A binder at this site on the SnoaL-like domain-containing protein faced three kinds of chemistry at once: aromatic and methionine side chains to cover, acidic groups that are costly to bury unpaired, and a glycine-rich loop offering its backbone for hydrogen bonds.

The target sequence was: MELKDIANTLVDACRTQGETELLANHYHPDAVSVEAADYSGMGRETTGVEGIRGKHAWWNDTFEVHGGDVQGPFLHGNDRFAVIFKIECTEKATGERMDMTEVAIYTVADGKIVREEFFGTG

The starting nanobody, numbered sequentially along its chain, was: EVQLVESGGGVVQPGGSLRLSCAASGFPFSKYPMAWYRQAAGIERELIASIWPDGETKYVDSVKGRFTISRDNSENTMYLQMNSLRAEDTGLYYCARGMLYRFRFGYWGQGTLVTVSS

In silico complex, binder last:
Amino acid sequence: MELKDIANTLVDACRTQGETELLANHYHPDAVSVEAADYSGMGRETTGVEGIRGKHAWWNDTFEVHGGDVQGPFLHGNDRFAVIFKIECTEKATGERMDMTEVAIYTVADGKIVREEFFGTG
Amino acid sequence: EVQLVESGGGVVQPGGSLRLSCAASGFPFSKYPMAWYRQAAGIERELIASIWPDGETKYVDSVKGRFTISRDNSENTMYLQMNSLRAEDTGLYYCARGMLYRFRFGYWGQGTLVTVSS
Repeated sequence: MELKDIANTLVDACRTQGETELLANHYHPDAVSVEAADYSGMGRETTGVEGIRGKHAWWNDTFEVHGGDVQGPFLHGNDRFAVIFKIECTEKATGERMDMTEVAIYTVADGKIVREEFFGTG
Repeated sequence: EVQLVESGGGVVQPGGSLRLSCAASGFPFSKYPMAWYRQAAGIERELIASIWPDGETKYVDSVKGRFTISRDNSENTMYLQMNSLRAEDTGLYYCARGMLYRFRFGYWGQGTLVTVSS
């Protein structure tokens, strides 16, 4: 897949809640996910698509997403793109409502996402 | 409302031991990663030990082998067993709730003071 095709696929998946298929079909098995800070206490990095899938599962179990916006993709060269996420959500256990903005930069190799790195103000 | 309340701090001589506790309420404790941070005077808080829902732990090198983090999910309580205490361990110790993915808010207790002095 060309960079633009992968980037549009990711943005479409994020708009349609298709992240399960995105991870299964468009992530390299050894893809690395990097959080903006060490929120979990085990470091910023998660190596492997299975670990990334686990983070998504925890998120979906813990938060209810009400809406938001996906801006992009913003292509760079042959191998990277950025996306801006705005997320309106509620933590299920506490009822605390949050609005977040997050920038992600994705690196592509051999038609697959090999790295995602997140940036936020939080 | 999320609340984290630390206890167990005090004054101890070098080489001594203390056990800190963090009582948690207002969230499903067993589903969240938890951590201990410490803050010496004039320095930013530093992560010193963490524990995930599945029991996996991580320590900074300066406390590894001396401190043990644990959790009791039935009591909604996290612990820090501190052995072989040193003067540089003096500081305010904070309990913190983390997130496994996508952060926004850290929840912190008020801290409990540990003083290691001869």

All structures were predicted, and all outcomes were computed from them rather than measured. Each round altered the template, meaning the best design so far.

With E56W in place in round 1, the binder was predicted to underperform the template. Its Glu56, in CDR2, had rested against target Met42. Tryptophan can suit a methionine neighbor, but this variant could not be placed reliably, perhaps because the ring was too bulky.

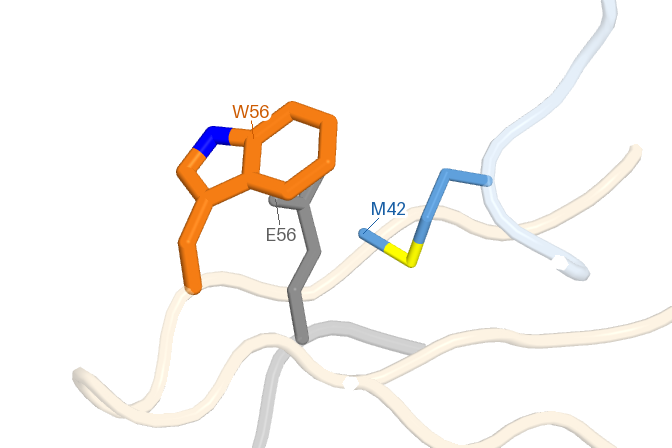
E56W is shown near target Met42, with the old side chain gray, the new one orange and target residues blue. Here and below, any dashes link polar atoms that lie close in one sampled model; some don't hold up in repeat predictions, and the text doesn't count them.

Round 2 brought the CDR3 pair G98L/G106R, which outperformed the template in the prediction. Binder Gly98 had only grazed target Tyr39, whereas Leu98 lay against target Ser40, possibly filling a gap. Position 106 had no consistent partner before or after. Binder Leu47, Trp52 and Met99 each lost a contact with the target's glycine-rich loop, but both substitutions were carried forward.

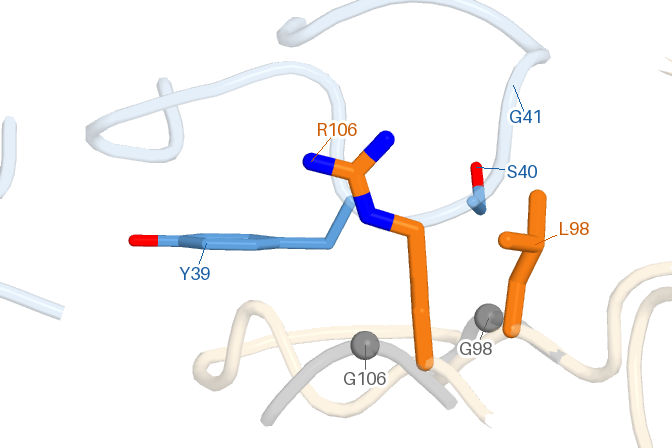
G98L/G106R is shown with target Tyr39, Ser40 and Gly41.

After K58F/M99E in round 3, the modelled interface was far less stable, and the binder had no dependable placement. Its Lys58 had touched target Met42, and its Met99 had nestled against target Trp58 and Phe63. Burying a carboxylate among those rings was probably costly, although the two substitutions were not separated.

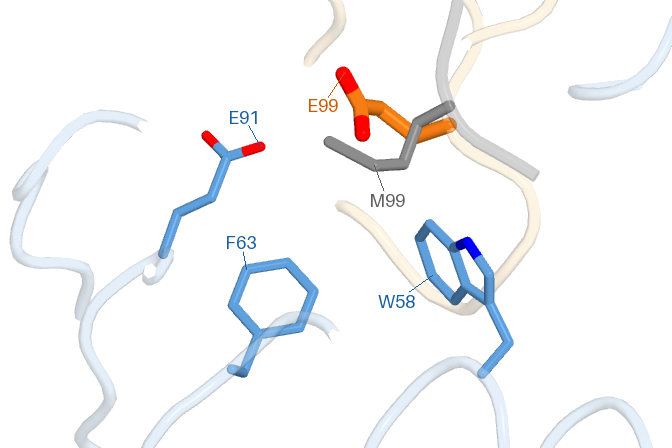
M99E is shown with target Trp58, Phe63 and Glu91.

With R97K in round 4, the binder was expected to roughly match the template, which was kept. Either residue at this CDR3 position formed a salt bridge with target Glu91, suggesting that positive charge mattered more than exact shape. Nearby, binder Arg106 paired with target Glu96 as binder Phe105 lost contact with it.

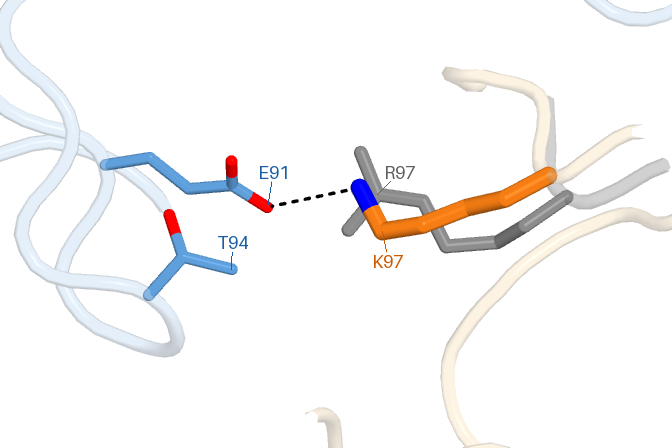
R97K is shown with target Glu91 and Thr94.

The round 5 pair, R102L/F105I in CDR3, stood about level with the template in the prediction and was not adopted. Binder Leu102 gave up arginine's salt bridge to target Glu102, but kept target Trp59 and reached target Met100. Binder Ile105 lost phenylalanine's contacts with target Glu91, Glu96 and Met98. New hydrophobic contact, plus a restored hydrogen bond from binder Trp52, may have compensated.

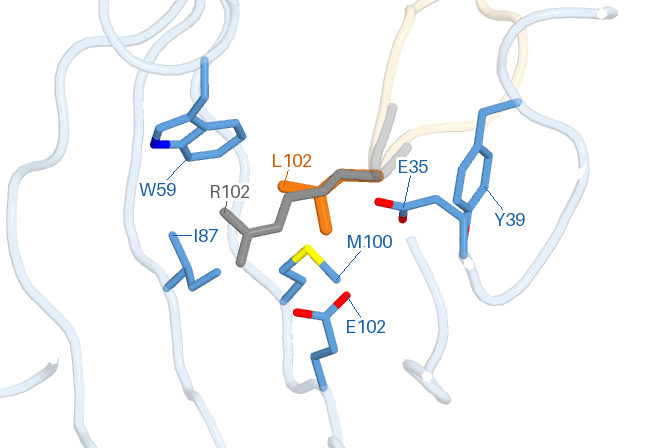
R102L is shown with target residues including Trp59, Met100 and Glu102.

The computed interface after K58I/L100F in round 6 was far less stable, with no trustworthy arrangement of the partners. Binder Lys58 had lain against target Met42, and binder Leu100 against target Trp58. Lost charge in CDR2, crowding in CDR3 or both could have been responsible.

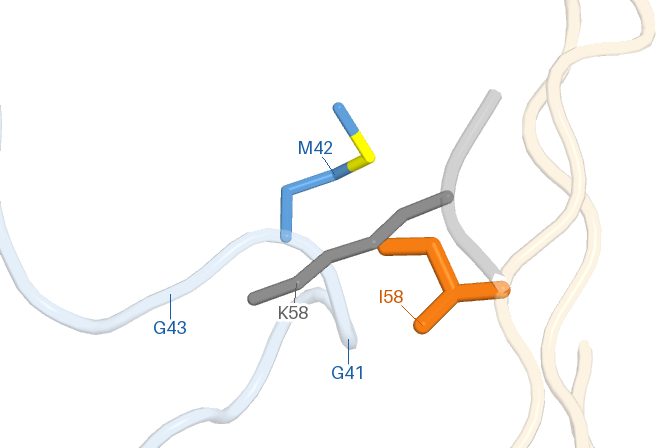
K58I is shown with target Gly41, Met42 and Gly43.

With Y32N/L98E in round 7, the binder was predicted to fall far below the template, and its position became uncertain. Its Tyr32, in CDR1, had hydrogen-bonded to target Glu91, which the shorter asparagine might not reach. Glutamate also introduced a charge where binder Leu98 had covered target Ser40, so either change could have hurt.

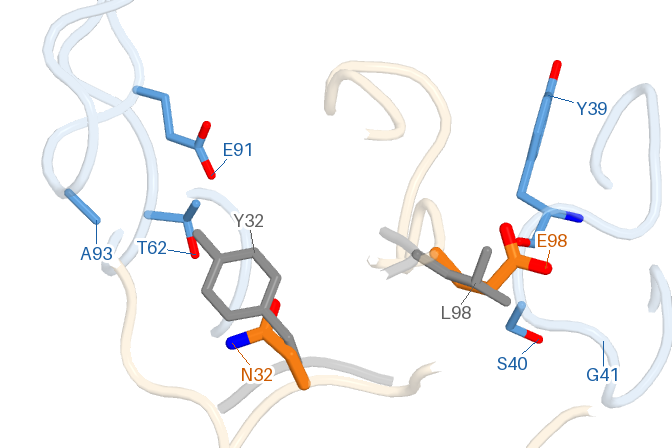
Y32N/L98E is shown with target residues including Ser40, Thr62 and Glu91.

Round 8 tested M99L, whose predicted standing was about equal to the template's. The binder's leucine still met target Trp58 and Phe63, though the backbone hydrogen bond to target Ser40 disappeared. Hydrophobic cover of those rings seemed to be the main requirement. The template kept Met99.

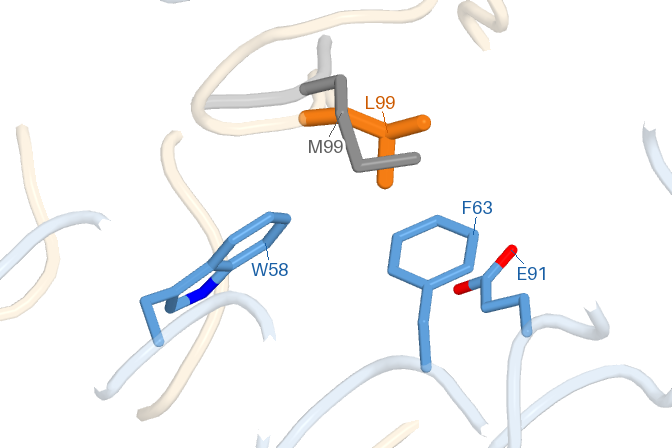
M99L is shown with target Trp58, Phe63 and Glu91.

After P28Y/F103I in round 9, the modelled interface was less stable. In CDR1, Tyr28 lost proline's contact with target Ala93, while in CDR3, Ile103 retained phenylalanine's target partners Trp59, Phe63, Met98 and Met100. The visible loss was at position 28, but a poorer fit at 103 could not be excluded.

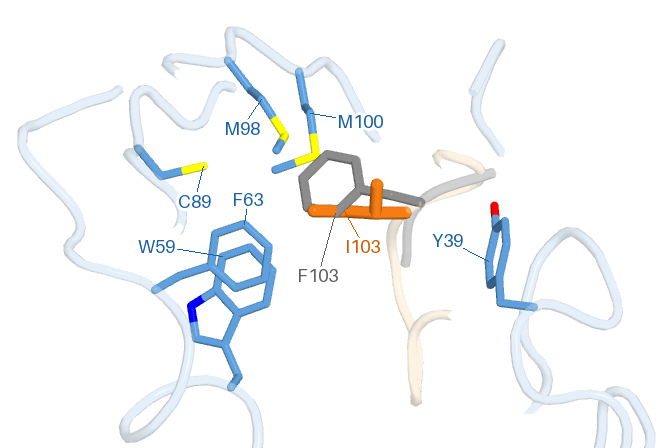
F103I is shown with target residues including Trp59, Phe63, Met98 and Met100.

With Y32H alone in round 10, the binder was expected to underperform the template and could not be positioned with confidence. Histidine is aromatic and can form hydrogen bonds, but probably lacked the reach that let tyrosine's hydroxyl engage target Glu91.

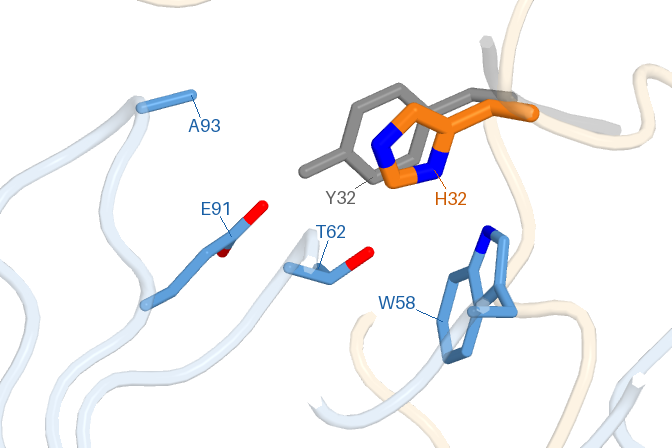
Y32H is shown with target Trp58, Thr62, Glu91 and Ala93.

Round 11 introduced F103G, which far outperformed the template in the prediction and was carried forward. Binder Phe103 had contacted target Trp59, Phe63, Met98 and Met100, whereas glycine merely brushed target Tyr39 and Phe63. That loss did not explain the gain. Removing the ring may have let CDR3 settle more comfortably, since binder Tyr101 now reached target Trp59 and binder Arg104 reached target Met98.

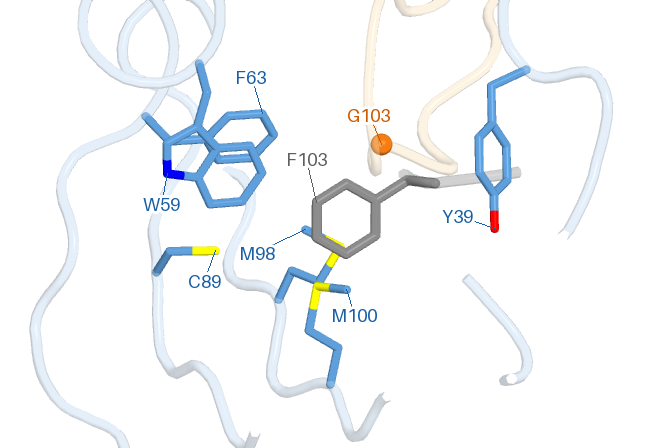
F103G is shown with target residues including Tyr39, Trp59, Phe63 and Met98.

The computed interface after S50D in round 12 was far less stable, and no reliable binding geometry emerged. Binder Ser50, in CDR2, had sat against target Gly41 and hydrogen-bonded to its backbone. Aspartate is larger, charged and normally unable to donate a side-chain hydrogen bond, all plausible liabilities so close to a backbone.

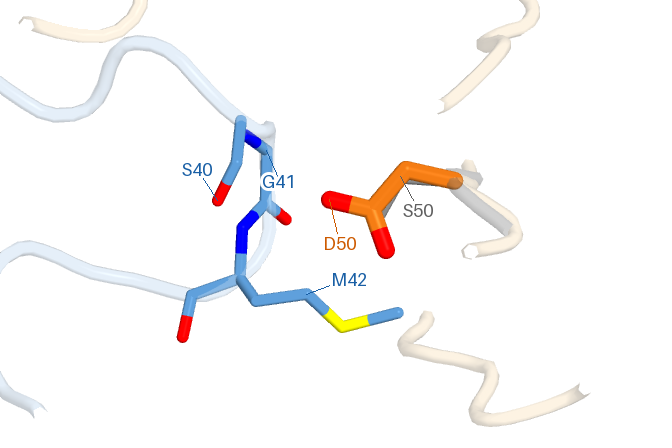
S50D is shown laid onto the earlier design's pose, with target Ser40, Gly41 and Met42.

With K58F/R102Y in round 13, the binder was predicted to trail the template by a wide margin. Its Phe58 still touched target Met42, while its Tyr102 replaced the salt bridge to target Glu102 with a hydrogen bond. Binder Arg104 and Phe105 also lost contacts. Because leucine at 102 had been tolerated in round 5, the missing bridge alone was an unconvincing explanation, and Phe58 remained suspect.

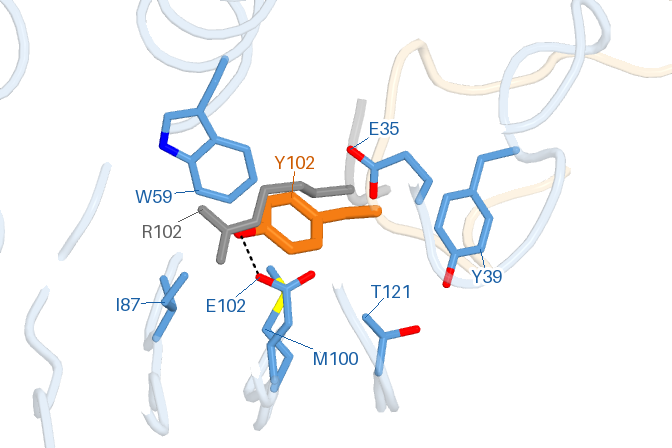
R102Y is shown with target residues including Trp59, Met100 and Glu102.

Round 14 tested S50V, which ranked far below the template in the prediction and left the binder's placement unresolved. Valine had no hydroxyl to offer the backbone of target Gly41. With charged and nonpolar replacements both faring badly, serine's small size and hydrogen bond appeared important.

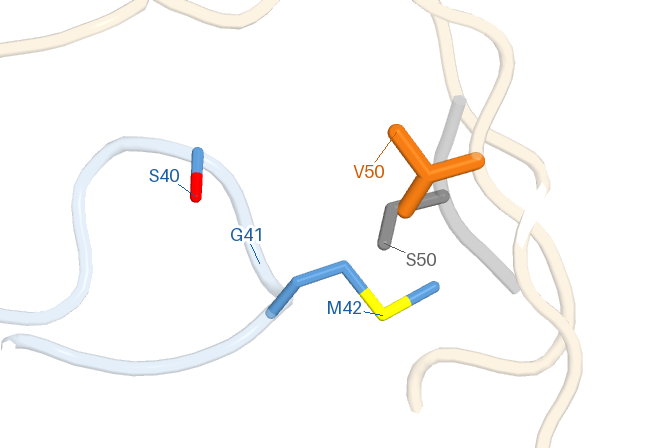
S50V is shown with target Ser40, Gly41 and Met42.

After L100T/Y107V in round 15, the modelled interface was far less stable and poorly defined. In CDR3, Leu100 had leaned on target Trp58 and Tyr107 on target Thr94. The shorter, beta-branched replacements may have left those surfaces uncovered, though their separate effects were unknown.

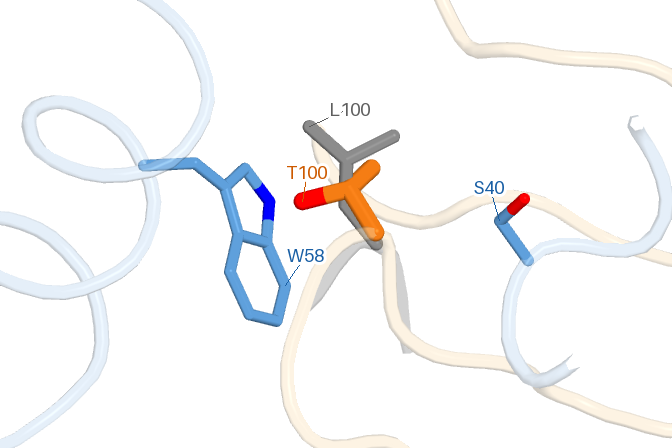
L100T is shown with target Ser40 and Trp58.

With W52L in round 16, the binder was predicted to outbind the template, and it took the template's place. Leucine at this CDR2 position kept the contact with target Met42 but gave up tryptophan's hydrogen bonds to target Ser40. The smaller side chain may have eased the overall fit, as binder Arg102 regained a backbone hydrogen bond to target Glu35 and binder Arg104 reached target Gly122.

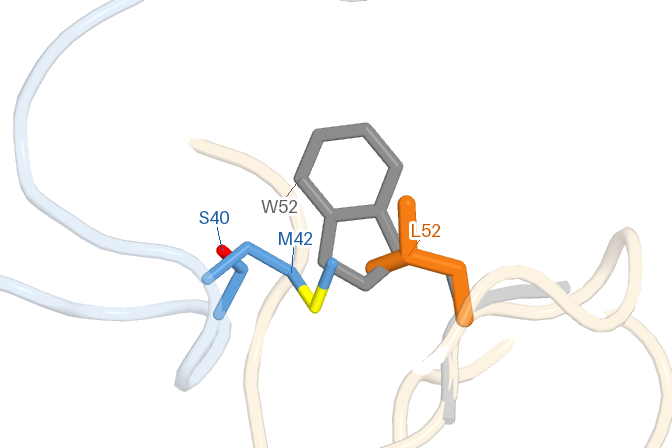
W52L is shown with target Ser40 and Met42.

Round 17 brought L98G, which underperformed the template in the prediction. The binder traded leucine's contact with target Ser40 for a glancing touch on target Tyr39, and its Phe105 lost target Phe63 and Glu91. Since binder Arg106 was unchanged, this comparison supported a contribution from Leu98 itself, which was retained.

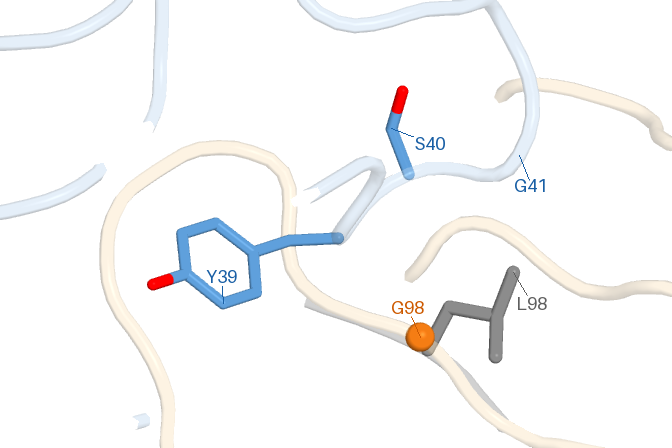
L98G is shown with target Tyr39, Ser40 and Gly41.

The computed interface after K58R in round 18 was about as stable as before, so the binder kept Lys58. Arginine preserved the contact with target Met42 and added a salt bridge to target Asp38. The cost of stripping water from those charges may have cancelled their attraction.

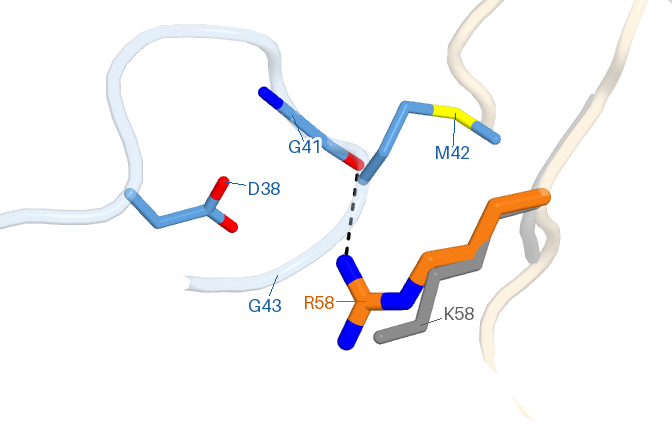
K58R is shown with target Asp38, Gly41, Met42 and Gly43.

The best design overall was that of round 16, carrying W52L/G98L/F103G/G106R. It ranked far above the start in the predictions, with a confidently modelled interface.

Its sequence was: EVQLVESGGGVVQPGGSLRLSCAASGFPFSKYPMAWYRQAAGIERELIASILPDGETKYVDSVKGRFTISRDNSENTMYLQMNSLRAEDTGLYYCARLMLYRGRFRYWGQGTLVTVSS

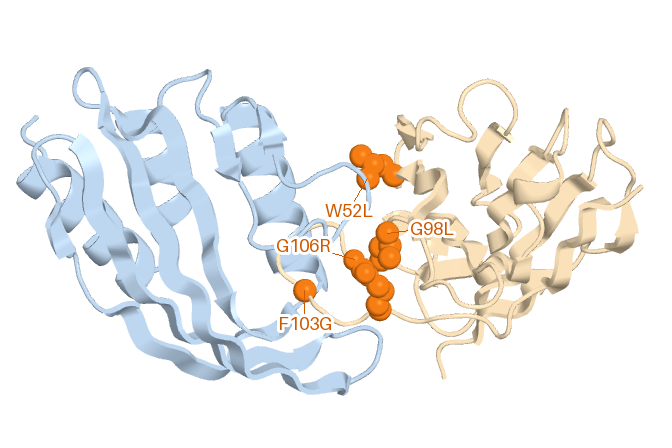
The whole final complex is shown with the target pale blue, the binder pale orange and side chains that differ from the start as orange spheres.

Along the target's glycine-rich loop, the predictions favored a binder with a small hydrogen-bonding serine at 50 and leucines at 52 and 98. Lysine or arginine suited binder position 58, where hydrophobic replacements fared badly, though only ever in paired substitutions. Target Glu91 was best served by the long reach of binder Tyr32, alongside either positive residue at 97.

At the target's aromatic patch, the predictions favored methionine or leucine at binder position 99, next to Leu100 and Tyr101, and glycine rather than phenylalanine at 103. Binder Arg102 paired with target Glu102 and binder Phe105 covered neighboring surface, although the two could be exchanged together for aliphatic residues. The changes to avoid, on these predictions, were charge or branching at binder position 50, tryptophan at 56, a shorter side chain at 32, glycine at 98 and, less certainly, acidic residues at 98 or 99.